User: The target is phosphoglycolate phosphatase from Gammaproteobacteria. Where does this 88-residue minibinder sit on it?

Target: MTTATLPNTLLLDLDGTLVDSAPDLAAAVDAMLAELGRAPAGVEKTRLWVGNGARKLVERALADAFDPAAPGNTGFADHAESLFYRAYHACNGHHSQLYAGVMAFLEAAHSRGCSMAIVTNKPAEFTEPLLAQLSMAHFFGAVISGDSLVGDDGTLIRKPAPAHLQMAFDRLGATTGSAWMIGDSGSDILGARNLGIPSVAVTYGYSQGTPVADYSPDRIVNDLTELL

Starting binder: MKLSKEQMKEHAKNHVQFFLDYVAKLEYTEEEQKELDEEKEKLQKAYDEFIEFADSIDESEENLEALRQEFAALMDFIEALFDRFGDQ

Here is the predicted structure of the unmutated complex.
Amino acid sequence: MTTATLPNTLLLDLDGTLVDSAPDLAAAVDAMLAELGRAPAGVEKTRLWVGNGARKLVERALADAFDPAAPGNTGFADHAESLFYRAYHACNGHHSQLYAGVMAFLEAAHSRGCSMAIVTNKPAEFTEPLLAQLSMAHFFGAVISGDSLVGDDGTLIRKPAPAHLQMAFDRLGATTGSAWMIGDSGSDILGARNLGIPSVAVTYGYSQGTPVADYSPDRIVNDLTELL
Amino acid sequence: MKLSKEQMKEHAKNHVQFFLDYVAKLEYTEEEQKELDEEKEKLQKAYDEFIEFADSIDESEENLEALRQEFAALMDFIEALFDRFGDQ
């Protein structure tokens, strides 16, 4: 990306890019763990585990590890995930906040006529209320959630699969020729690469123990207003 | 985030029932079913003892901490049963 101007279309991750959701996710994880008779993980561990969808977050919490040494039981994980979702319904949006510079960036991009979409692995039932509660829903012409695209075999299709990002263009009525994917994790950068669009990575999101630079994004920023 | 005595009792009941419902949907060999039935009896006994302990104590912090340890042990037992008899 060699231009100082914004493209026609922006695809944006939510958790770790626009919104710090870790406090609410940690509260839900800790409630789940308490129901299972376990010590809380706390916000710092939870922050390291966020970014690959709720099931993976639950599995990491159950194992108390980012990469569990052995796979856990699917039925127990299903149970734990249902406990997590119930807890998260109770607290989603209560302590989540926009990162510094995010609102100013969204306002500037909107005023310049950029078409914007959310592309997140977060389920729709948590994504849409969060956007409404933070008064940011009106910026986005499309919201592509973790359960928005289902394959013929019933499996969820999510970034880094390029089809997940492509769905945003289809809903916006936009093309990939002038677009960026903005995110905080490997799934965002690899998703953009798989689709053939430039990626912008933020440094402040959920690193998951791997610096975002290791995925070779096209640009790295500490604050989204650096793009203006 | 500390559970009350009544919450621990409710969660214990729900987790035991969830395990029983889960294994009822699976098919086992005759030998596996026999082993599962034996473990269900042990689980029921462990659950009954947990409830009896919970009902026998006042809610001092020392007693609640002891109850939390028994609750955690029961949850560990249930997870081990998922690992042994669950479909993975």

Advisor: Its first and third helices lie against two stretches of target helix and loop, A31 to A39 and G72 to L83. All structures and binding effects here come from computation, not measurement. Each candidate is compared with the parent, the best design so far.

User: Is binding preserved in the binder's F71->D variant?

Advisor: No, predicted binding falls sharply. F71, on helix 3, rests against target E35 and G37, and with aspartate the binder cannot be placed reliably. Losing a hydrophobic ring and putting negative charge near target E35 may both hurt.

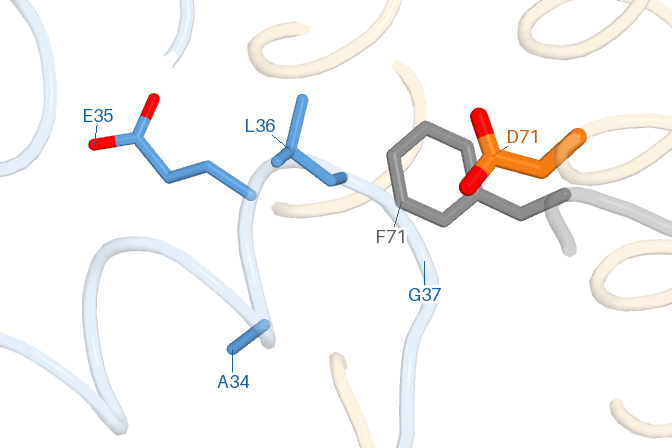
F71->D beside target A34, E35, L36 and G37, with the old side chain gray, the new one orange and target residues blue. Here and below, any dashes link polar atoms that lie close in one sampled model; some don't hold up in repeat predictions, and the text doesn't count them.

User: True or false: Q88->R strengthens binding.

Advisor: False; computed binding is essentially unchanged. Neither side chain keeps hold of the target from the binder's tail, and the parent stays.

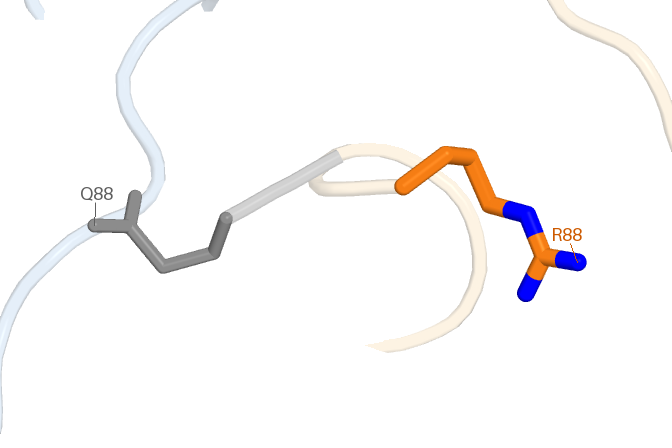
Q88->R, with the old binder overlaid on the new pose and no target residue near enough to draw.

User: Briefly: F18->Y and binding?

Advisor: It improves predicted binding. On helix 1, both rings lie against target H79, but tyrosine's hydroxyl adds a hydrogen bond to the target's G75 backbone, the likely source of the gain. This candidate becomes the parent.

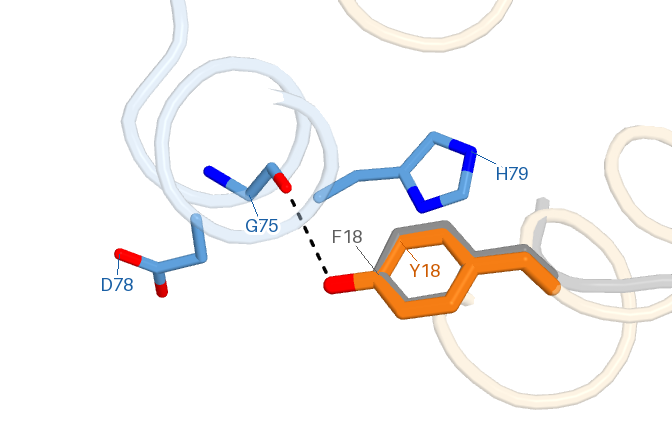
F18->Y with target G75, D78 and H79.

User: True or false: with F71->L, the binder no longer binds as well as the parent.

Advisor: False; it is predicted to bind better. Leucine keeps the contact with target G37 and trades E35 for hydrophobic L36. Binder R68 and A72 now reach target G37 too, with R68 hydrogen-bonding to its backbone, so the smaller side chain may let helix 3 settle closer. L71 is carried forward.

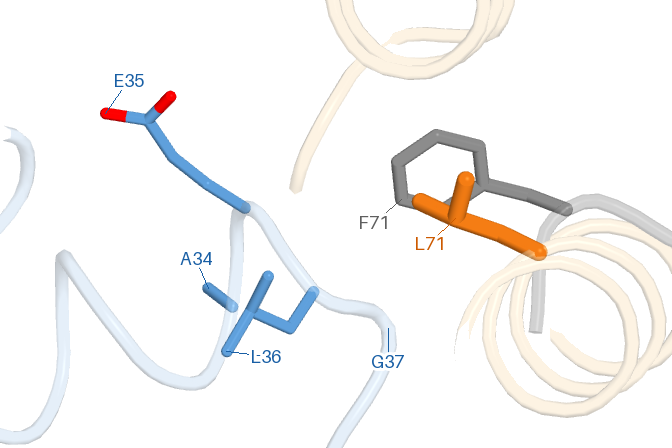
F71->L with target A34 through G37.

User: Is binding preserved with R68->Q?

Advisor: Yes, essentially, in the prediction. On helix 3, glutamine still touches target G37 but loses arginine's hydrogen bond, and a backbone hydrogen bond from binder D87 to target N73 also goes. Neither seems essential. The parent keeps R68.

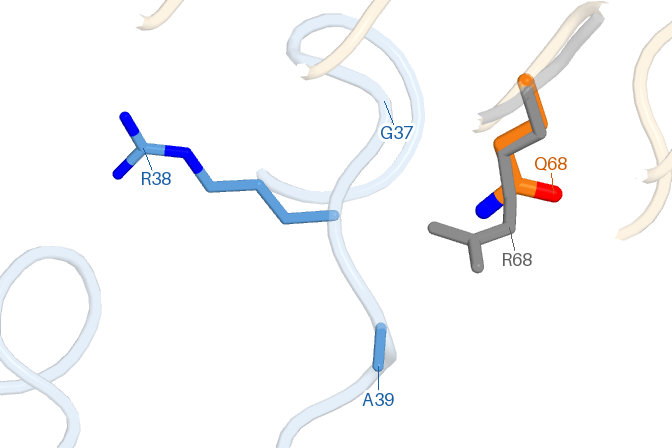
R68->Q with target G37, R38 and A39.

User: True or false: Q88->R strengthens binding in the current parent.

Advisor: False; expected binding stays about level. Q88 only grazes target N73 and T74, and arginine finds no lasting partner. Target N73 gains a hydrogen bond with binder D83 and loses one with D87, perhaps an even trade. The substitution is not kept.

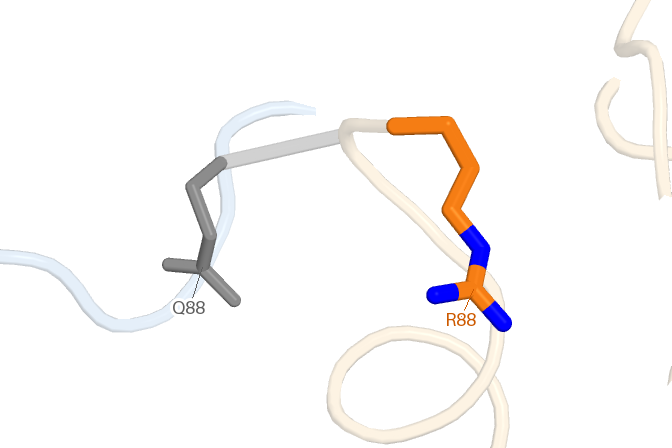
Q88->R in this parent, with the old binder overlaid on the new pose and no target residue within drawing range.

User: What does E79->A do to binding?

Advisor: It greatly impairs modelled binding. Binder E79, on helix 3, forms a salt bridge with target R38 and leans on F76. Alanine still touches that ring but cannot pair with the charge, and binder H15 loses its packing against target H79. A methyl group probably offers too little in return, so E79 stays.

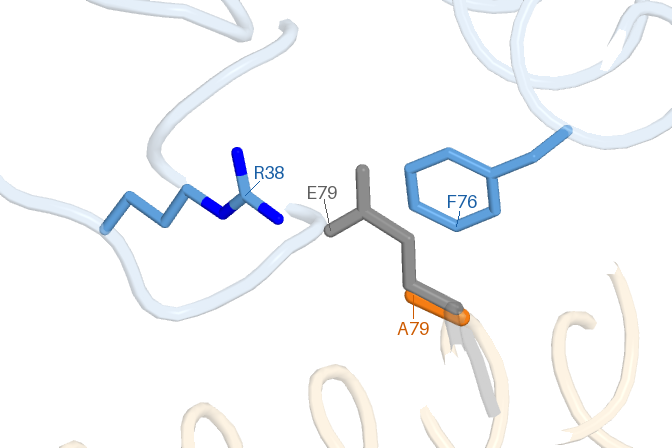
E79->A with target R38 and F76.

User: True or false: with H15->N, the binder binds less well than the parent.

Advisor: True, predicted binding is weaker. On helix 1, asparagine keeps histidine's hydrogen bonds to target H79 and the E35 backbone, but loses the ring's packing against both. Binder H11 and Y18 also lose hydrogen bonds to target E35 and G75, respectively, and binder L71 leaves target L36. The ring seems to help seat its neighbors, and H15 remains.

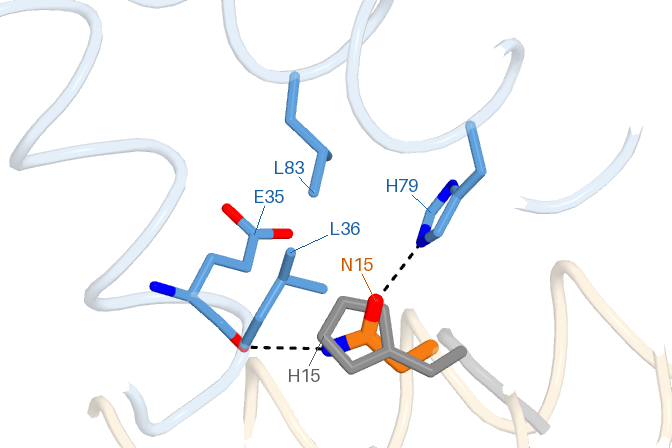
H15->N with target E35, L36, H79 and L83.

User: Does binding survive M75->V?

Advisor: It is preserved and improved, by prediction. On helix 3, both side chains nestle against target L36 and F76. Elsewhere, binder H11 loses its hydrogen bond to target E35, while binder H15 and F82 lose packing against target H79 and N73, respectively. These contacts don't explain the gain; compact valine may simply fit better than long, flexible methionine. This is the new parent.

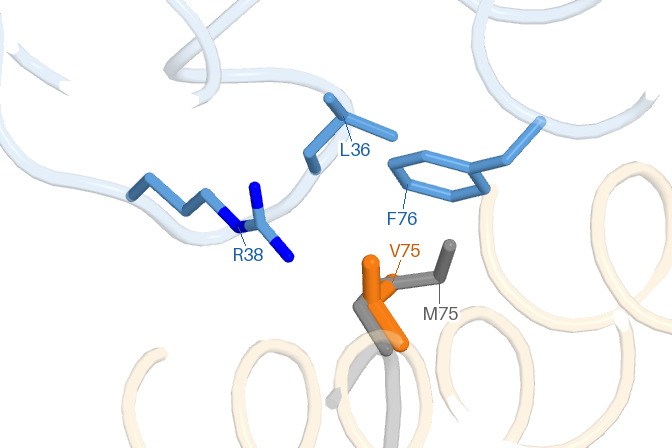
M75->V with target L36, R38 and F76.

User: True or false: L71->R strengthens binding.

Advisor: False; computed binding gets far weaker. Arginine hydrogen-bonds to the target's A34 backbone but gives up leucine's contacts with L36 and G37. Binder L3 and R68 lose packing against target A34 and G37, respectively, though binder F82 regains it at target N73. A long, charged side chain apparently suits this spot poorly, and L71 stays.

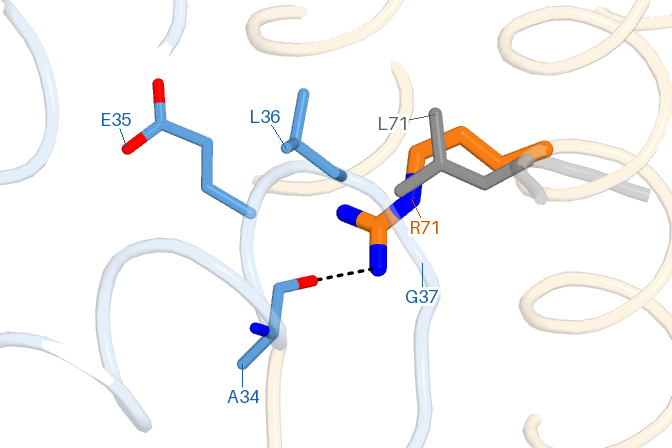
L71->R with target A34 through G37.

User: Briefly: L71->W and binding?

Advisor: A large predicted loss. Tryptophan touches target A34 and E35 as well as L36 and G37, and binder F82 and D87 gain contacts with target N73. Yet binder L3 and R68 lose the same packing as with arginine, suggesting that the bulky ring props the interface apart. The parent is unchanged.

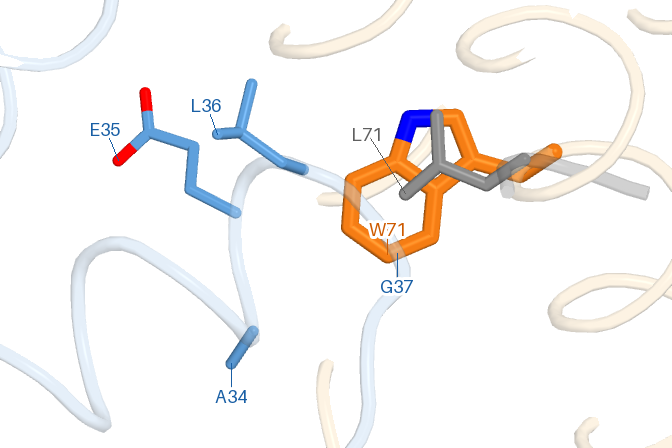
L71->W with target A34 through G37.

User: True or false: with R68->N, the binder falls short of the parent.

Advisor: False; it is expected to bind about as well. Asparagine retains both the contact with target G37 and the hydrogen bond to its backbone, although binder L71 slips off target L36. Arginine's charge appears dispensable, but the parent keeps R68.

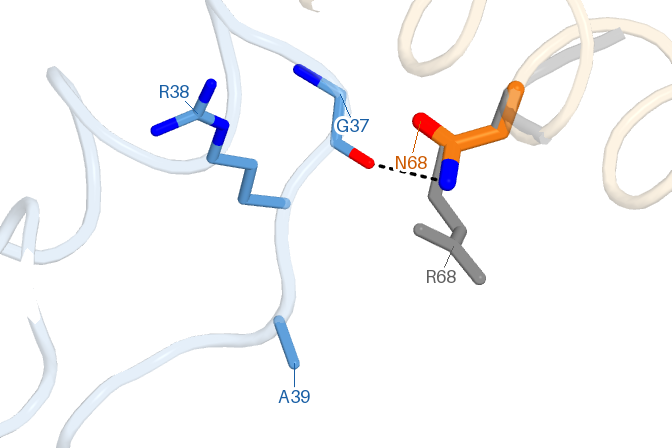
R68->N with target G37, R38 and A39.

User: Is binding preserved in the E79->D variant?

Advisor: No, it is predicted to drop steeply. No trustworthy arrangement of the complex emerges, so the new contacts are unknown. Aspartate keeps the charge but is a carbon shorter, perhaps too short to pair with target R38 while covering F76 as glutamate does. E79 stays.

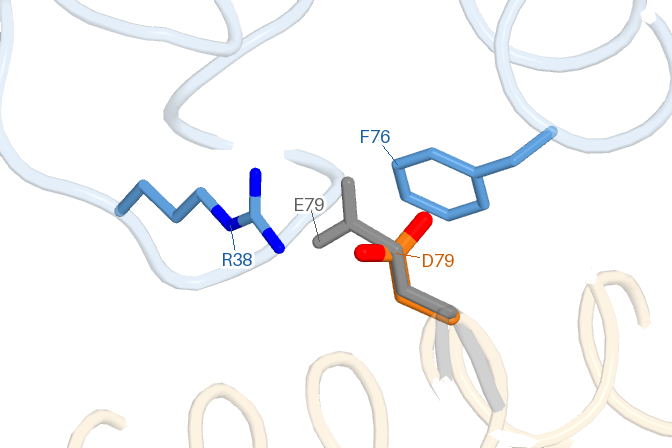
E79->D, with the variant overlaid on the parent's pose beside target R38 and F76.

User: True or false: V75->I strengthens binding.

Advisor: False; modelled binding is much weaker. Both residues touch target L36 and F76, so the contacts leave this unexplained. Size alone is an unlikely answer, since methionine is accommodated; an extra carbon on a stiff, branched side chain may be harder to fit. V75 remains.

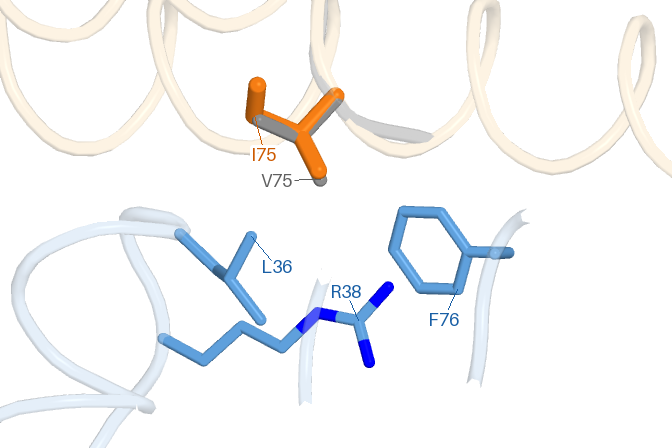
V75->I with target L36, R38 and F76.

User: In brief, how does E79->I affect binding?

Advisor: It has little predicted effect. Isoleucine loses the salt bridge to target R38 but stays against F76. Binder H15 gains packing with target L36 and H79, as does binder F82 with target N73. Nonpolar contact may offset the lost charge pair in a way alanine cannot. The parent stands.

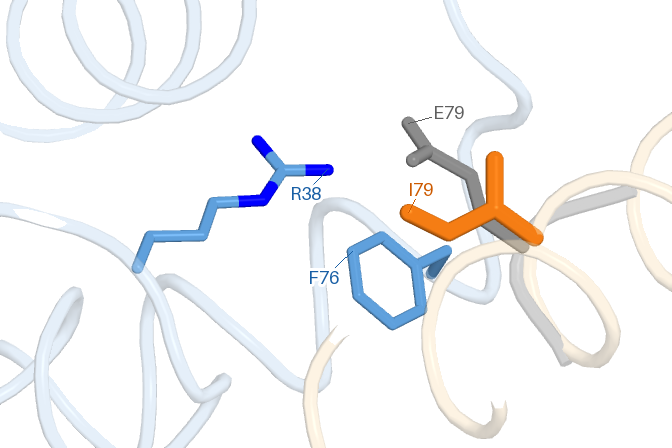
E79->I with target R38 and F76.

User: Which design is best overall?

Advisor: The one with F18->Y + F71->L + M75->V, which has a confidently modelled interface and is predicted to bind far better than the start: MKLSKEQMKEHAKNHVQYFLDYVAKLEYTEEEQKELDEEKEKLQKAYDEFIEFADSIDESEENLEALRQELAALVDFIEALFDRFGDQ

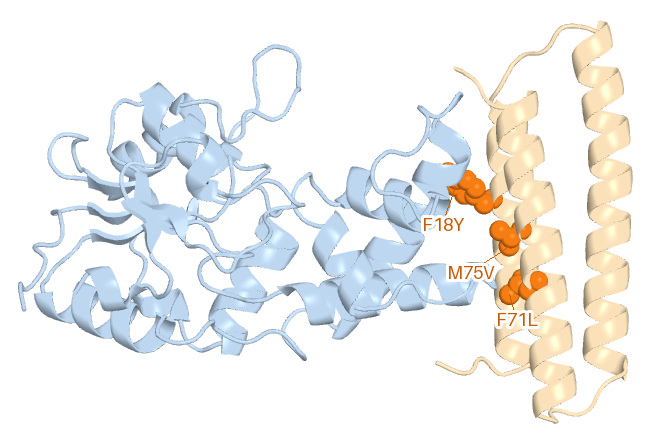
The final complex, with the target pale blue, the binder pale orange and side chains that differ from the start as orange spheres.

User: What does this target want from a binder?

Advisor: The predictions favor closely fitted hydrophobic side chains on helix 3: leucine at 71 against target L36 and G37, and valine at 75 against target L36 and F76. Binder position 79 seems to need enough side chain to cover target F76, either glutamate, which also pairs with target R38, or isoleucine.

On helix 1, they favor rings that also hydrogen-bond: histidine at 15 for target E35 and H79, and tyrosine at 18 for the target's G75 backbone. Binder positions 68 and 88 tolerate the substitutions tried. The predictions argue against charge or great bulk at binder position 71, isoleucine at 75, alanine or aspartate at 79, and asparagine at 15.